# Substitutions in a minibinder against the Type IV secretion protein Rhs

The target was the Type IV secretion protein Rhs from Enterobacteriaceae, possibly a single domain of it: MASVPIPGPGSIVIAGNMREARRQGMSRNMATPSTYYWFYQKVRNGGPWDDKKFDPYFAAFGNFNFGATGTAAGIPANILLMGAGWAQDRAGTSKPEWGKWYEKPPYGDDPTDQRNIREGIDYAIQNGY

The starting design was an 81-residue minibinder: FSDEEMSEEEFKGMKKLIRMILANSVSSFANLLKSGIVSEEDVERELQIIKDFFGEKFKDDTEEFERELEKVVRRDRRRRQ

Predicted structure:
Amino acid sequence: MASVPIPGPGSIVIAGNMREARRQGMSRNMATPSTYYWFYQKVRNGGPWDDKKFDPYFAAFGNFNFGATGTAAGIPANILLMGAGWAQDRAGTSKPEWGKWYEKPPYGDDPTDQRNIREGIDYAIQNGY
Amino acid sequence: FSDEEMSEEEFKGMKKLIRMILANSVSSFANLLKSGIVSEEDVERELQIIKDFFGEKFKDDTEEFERELEKVVRRDRRRRQ
Repeated sequence: MASVPIPGPGSIVIAGNMREARRQGMSRNMATPSTYYWFYQKVRNGGPWDDKKFDPYFAAFGNFNFGATGTAAGIPANILLMGAGWAQDRAGTSKPEWGKWYEKPPYGDDPTDQRNIREGIDYAIQNGY
Repeated sequence: FSDEEMSEEEFKGMKKLIRMILANSVSSFANLLKSGIVSEEDVERELQIIKDFFGEKFKDDTEEFERELEKVVRRDRRRRQ
């Protein structure tokens, strides 16, 4: 159950993460191959921004952070959303009604996760990223 | 047997995602070169990262990317002269 923006400590964490991500990218939609590599290392299974689904609250925060930091790094929204679908497919947790990760929204991903990612994307944009 | 084995449809999907990333990267380099934020040396380094990461499986895609980057670099050189 996602809530955005997340007030208090969560808001501070997201703000710091977006600043870090912007230092790896150049500007909105101006990510480079090094940016994509850096971002993948942050968000992959076992990475420092991998909020595995031990608690629904942390899952929502993780998806929001993915969208916010990806956008701050300069990665376009469609690549972020499609990439999340790919990760869901690789995990073996996609469902047929969610479609294929390489086709159209929700890219084989849980629609709730996709919404949280989109909210993170919008948050970054609203904050000037 | 995991993500190394891809159906024809999954391979086509992965090529789609890769091409989106590469197209965005070409656009990024065009703007970053024009603004003076990156050099041609930076572009070459980033090209090598892409070649190393995607390897032989996506060689056609990385070669197309290299050709597009060469066009961007040539246009930037002409602009500066």

The site combined helical target residues, including P33, S34, Y36, Y37, I79, M82 and W86, with loop residues such as M30, T32, W101 and Y102. The binder's first helix ran across it, from target W86 and W101 to M26 and M30, while its second helix lay against target P33, S34 and Y37. All structures and binding changes described here were predicted by computation, not observed in experiments.

Each trial was compared with the reference, meaning the best design up to that point, initially the starting design.

## Trial 1: G13->H

G13->H, in the first helix, was predicted to impair binding severely. The glycine had only grazed target M82, W101 and Y102, and with histidine the binder could not be placed reliably. There may have been no room for a ring.

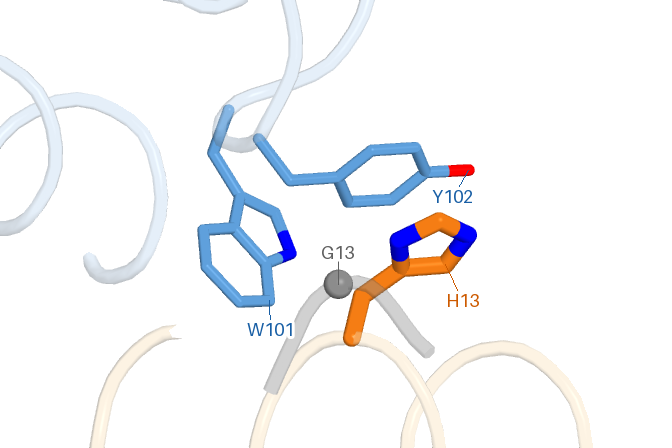
G13->H near target W101 and Y102, with the old residue in gray, the new one in orange and target residues in blue. Each close-up shows one of several predicted models, with close polar atoms joined by dashes; the discussion ignores those that don't recur across predictions.

## Trial 2: E46->T

With E46->T, in the second helix, predicted affinity fell. Glutamate had rested against target P33 and S34 and hydrogen-bonded to both the backbone and side chain of S34. Threonine kept only the P33 contact, probably being too short to make those bonds.

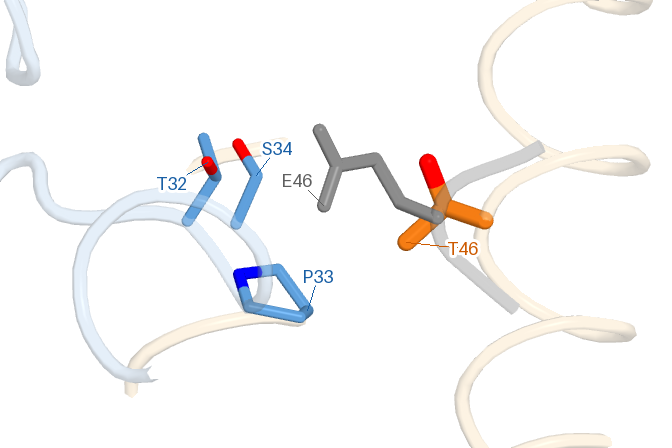
E46->T beside target T32, P33 and S34.

## Trial 3: E46->R

E46->R scored far below the reference. No dependable model of the complex emerged. Arginine is longer, positive and a hydrogen-bond donor, so it presumably could not replace a carboxylate accepting bonds from target S34.

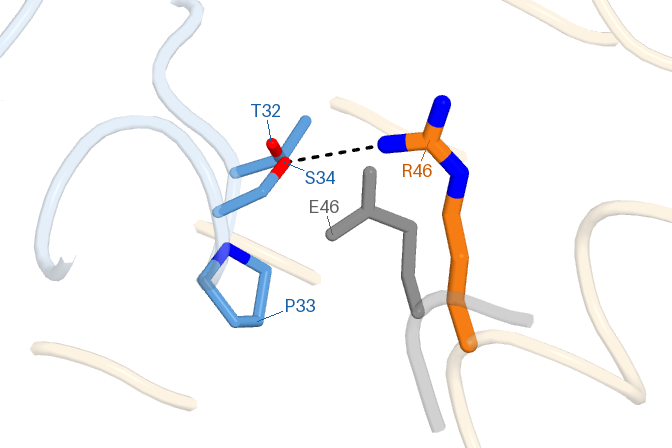
E46->R with target T32, P33 and S34.

## Trial 4: L17->G

L17->G left predicted affinity about the same and was not kept. Leucine, in the first helix, had lain against target M82 and W101, whereas glycine only brushed W101. New contacts from binder N24 to target I79 and binder L32 to target M30 may have compensated.

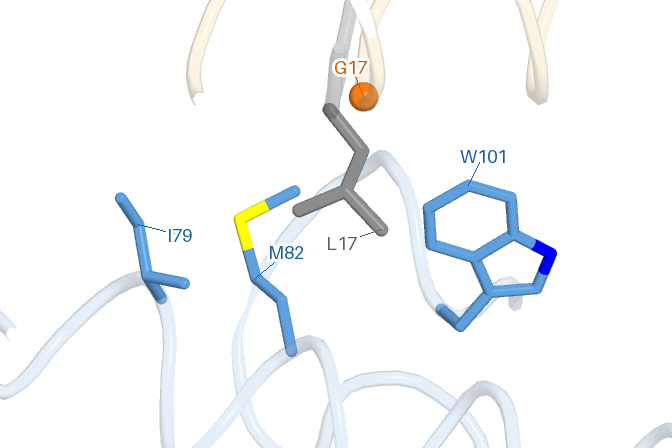
L17->G among target I79, M82 and W101.

## Trial 5: D3->E

The substitution D3->E scored level with the reference, which stayed in place. Neither acid made lasting contact with the target from this position in the binder's N-terminal loop, so the extra methylene probably mattered little.

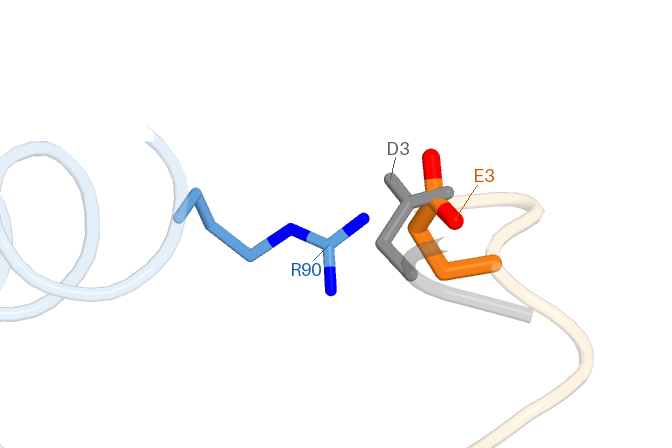
D3->E near target R90, with the old binder overlaid on the new pose.

## Trial 6: M20->I

M20->I was disfavored by the calculation. Methionine had extended from the first helix over target N78, I79 and M82, and isoleucine held only the latter two. A flexible, unbranched chain may follow this surface better than a shorter, β-branched one.

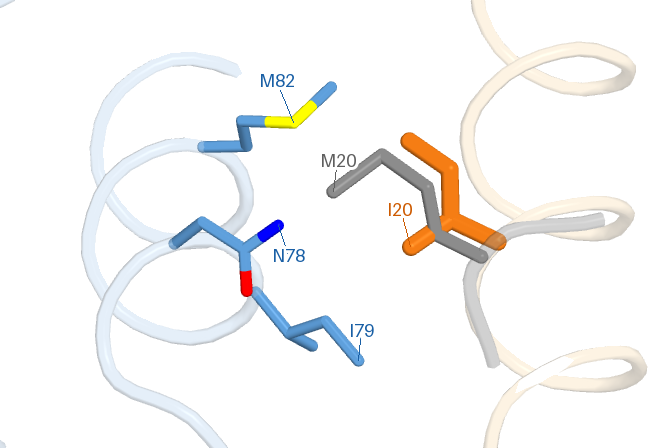
M20->I against target N78, I79 and M82.

## Trial 7: N31->H

N31->H made no appreciable difference to predicted binding and was set aside. Both side chains leaned on target M30 from late in the first helix, suggesting that amide and imidazole served about equally there.

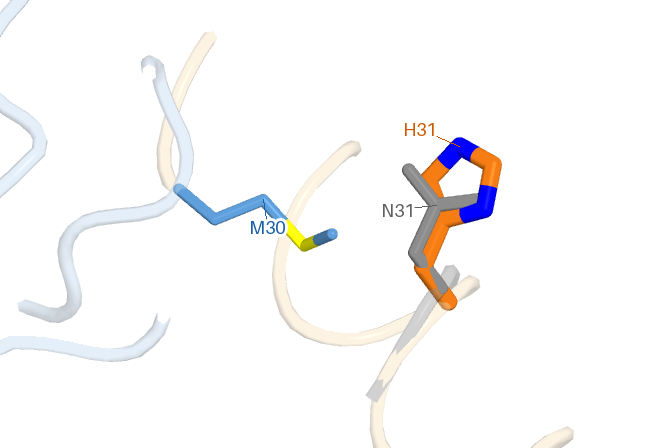
N31->H next to target M30.

## Trial 8: S2->P

S2->P was predicted to improve binding, and this variant became the reference. Serine, in the N-terminal loop, had no persistent target partner, but proline settled against target W86 and R90. Its nonpolar ring suits a tryptophan surface, and its restricted backbone may also have steadied the loop.

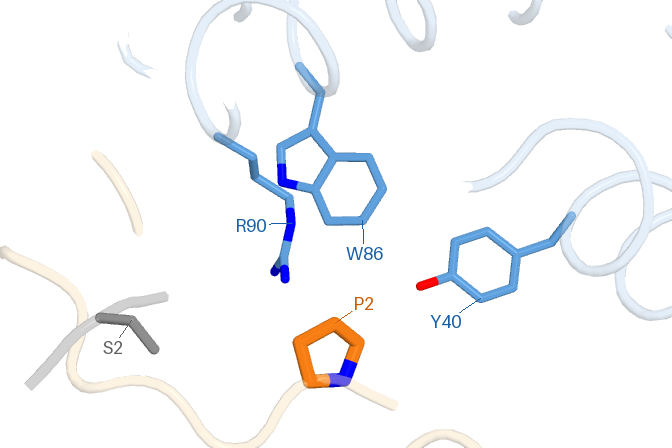
S2->P near target Y40, W86 and R90, with the old binder overlaid on the new pose.

## Trial 9: I21->E

Predicted affinity fell sharply with I21->E. Like isoleucine, glutamate reached from the first helix to target Y36 and I79. The likely cost was chemical, since a carboxylate held against these largely nonpolar groups gives up water for little in return.

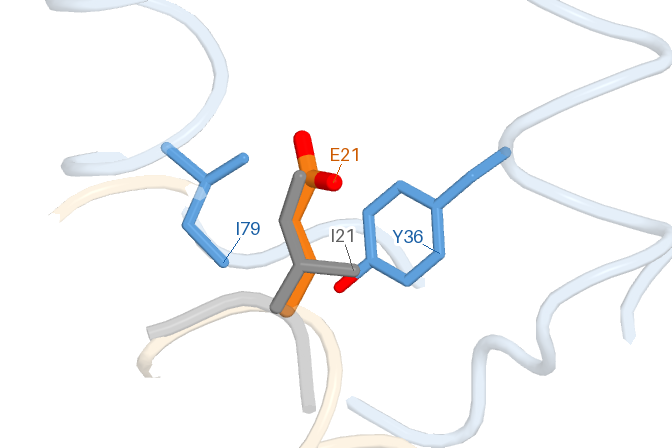
I21->E against target Y36 and I79.

## Trial 10: S28->E

S28->E was strongly disfavored by the calculation. Serine, in the first helix, had touched target M30 and hydrogen-bonded to the backbone of target A31. The variant gave no trustworthy pose, perhaps because a long, charged side chain could not fit so near that loop.

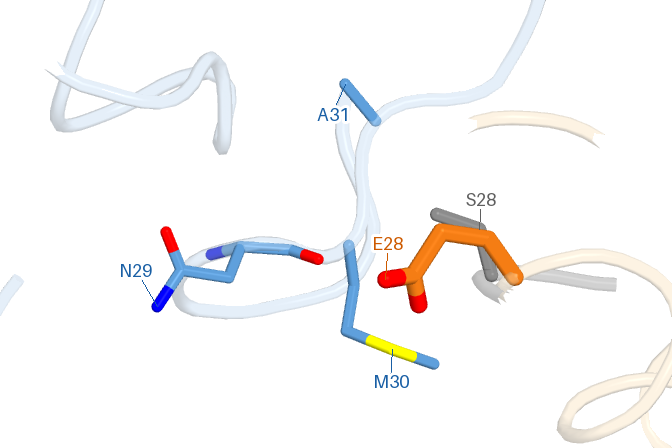
S28->E beside target N29, M30 and A31.

## Trial 11: G13->M

G13->M was predicted to diminish binding greatly. Methionine did contact target W101 and Y102, but binder M14 lost target W101, and binder K16 lost both target M82 and its bond to the Y102 backbone. Together with the histidine result, this suggested that bulk here pushes neighboring binder residues off the target.

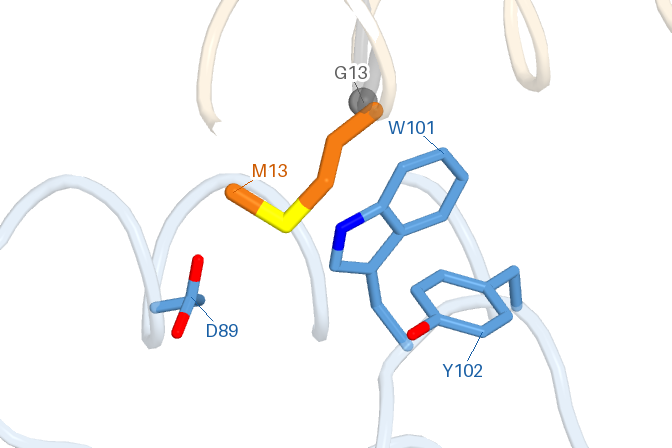
G13->M near target D89, W101 and Y102, with the old binder overlaid on the new pose.

## Trial 12: E9->F

E9->F, early in the first helix, scored below the reference. Glutamate had scarcely reached target Y102, whereas phenylalanine lay against it, and binder F1 gained a contact with target Y40. These added contacts did not explain the decline.

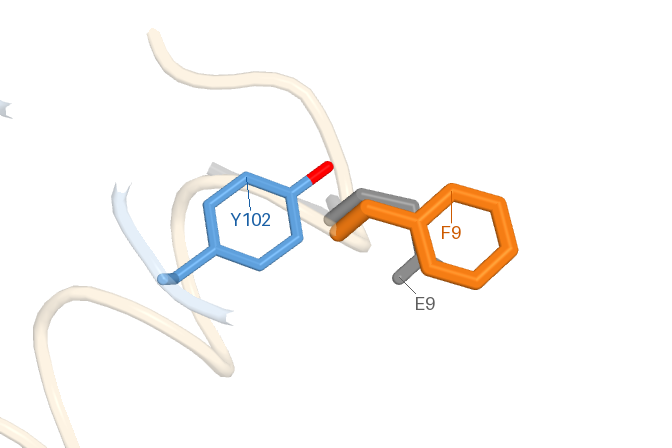
E9->F next to target Y102.

## Trial 13: I21->F

I21->F was predicted to impair binding by a wide margin. The ring kept target Y36 but exchanged I79 for P33. Elsewhere, binder K16 lost its hold on target M82 and Y102, and binder F53 left target Y37. Nonpolar character alone was evidently not enough, and the larger ring probably disturbed the seating of both helices.

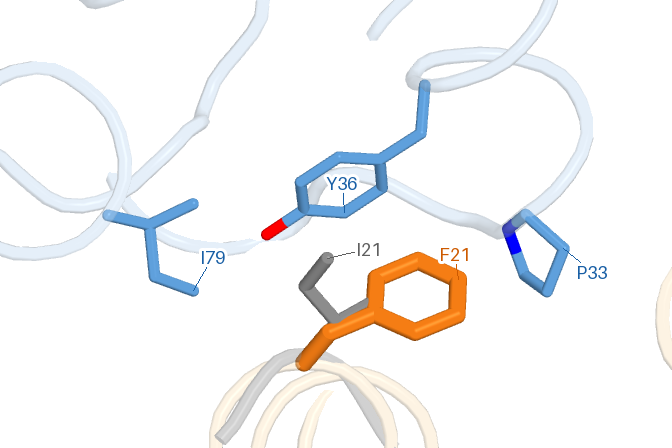
I21->F among target P33, Y36 and I79.

## Trial 14: K16->A

With K16->A, in the first helix, predicted affinity fell. Lysine had lain along target M82 and hydrogen-bonded to the backbone of target Y102, while alanine maintained neither interaction. Lysine's long hydrocarbon stem and polar tip seemed well matched to these partners.

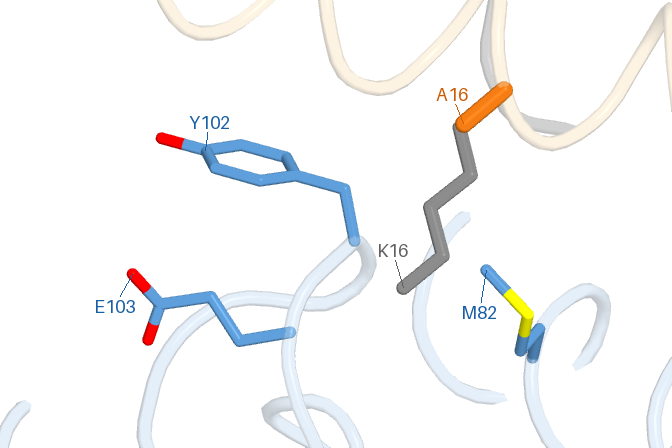
K16->A near target M82, Y102 and E103.

## Trial 15: F29->L

F29->L was predicted to boost binding greatly and joined S2->P in the reference. Phenylalanine, in the first helix, had covered target T32 and P33. Leucine touched only T32, but binder I49 now met target P33 and S34. The smaller side chain may have let the second helix sit more snugly.

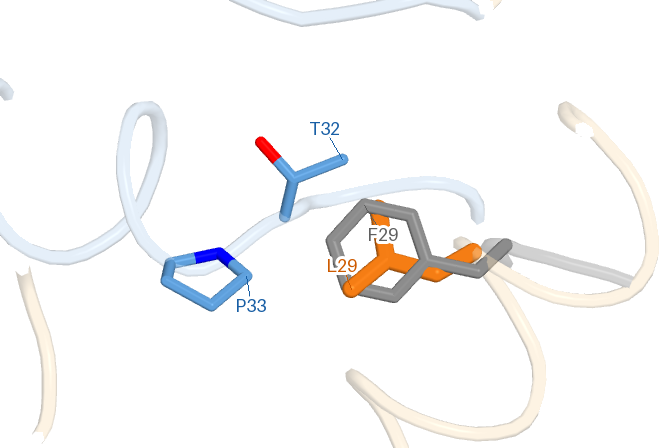
F29->L beside target T32 and P33.

## Trial 16: I50->A

I50->A, in the second helix, scored above the reference and was carried forward. Alanine preserved the contact with target P33. Binder E46 gained packing and a hydrogen bond with target T32, and binder P2 picked up target R90. Trimming bulk near target P33 plausibly improved the fit around it.

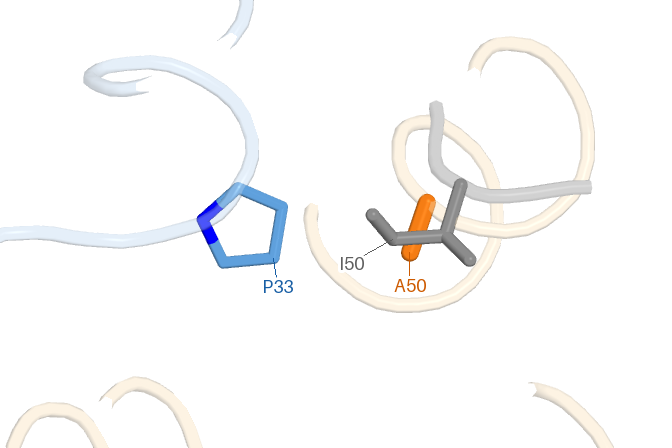
I50->A against target P33.

## Trial 17: S28->A

The calculation was indifferent to S28->A, so serine stayed. Alanine retained the contact with target M30 but lost the hydrogen bond to the target A31 backbone. Read alongside the glutamate variant, this suggested that being small and uncharged mattered more than the hydroxyl.

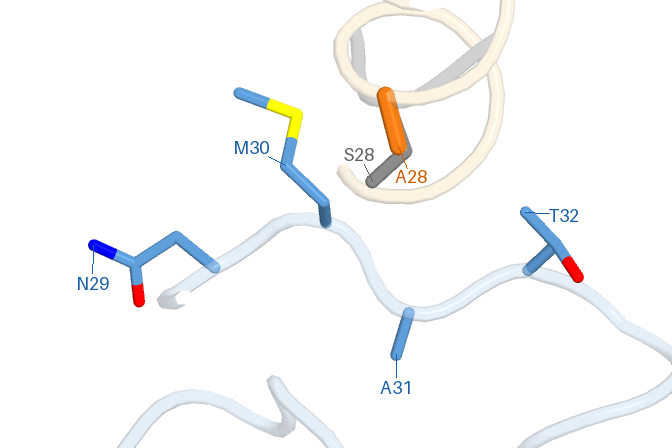
S28->A with target N29, M30, A31 and T32.

## Trial 18: F53->W

F53->W scored about the same as the reference and was not adopted. Either ring reached from the second helix to target Y36, Y37 and Y40. Binder F1 gained target Y40 and binder V38 gained target M26, while binder P2 lost target R90, with no clear net effect.

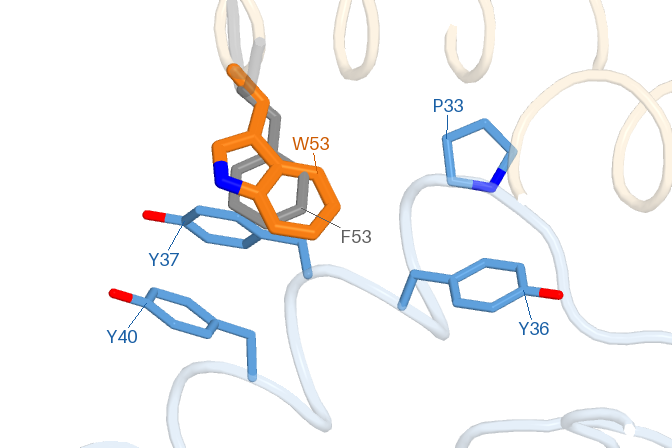
F53->W among target P33, Y36, Y37 and Y40.

## The final design: S2->P + F29->L + I50->A

The best design carried these three substitutions and scored far above the start in predicted binding: FPDEEMSEEEFKGMKKLIRMILANSVSSLANLLKSGIVSEEDVERELQIAKDFFGEKFKDDTEEFERELEKVVRRDRRRRQ

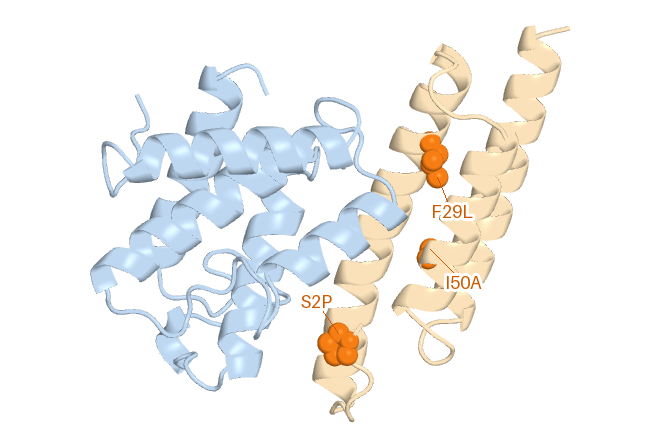
The whole final complex, with the target in pale blue, the binder in pale orange and the side chains changed by S2->P + F29->L + I50->A as orange spheres.

## What the predictions favor for this target

Around target T32, P33 and S34, the predictions favored modest nonpolar side chains on the binder, leucine at 29 and alanine at 50, together with a hydrogen-bonding glutamate at 46. Along the first helix, they favored isoleucine at 21 against target Y36 and I79, methionine at 20 over target I79 and M82, and lysine at 16 reaching the target Y102 backbone. Proline at 2 extended the interface along target W86 and R90.

Binder position 13 did best as glycine, and 28 accepted serine or alanine. Positions 3, 17 and 31 tolerated the one substitution tried at each, and either phenylalanine or tryptophan at 53 suited the target's tyrosines.

The predictions argued most strongly against bulk at binder position 13, glutamate at 21 or 28, phenylalanine at 21 and arginine at 46. Overall, they favored side chains that fit while leaving their neighbors seated, and extra contact from a larger residue was no guarantee of a gain.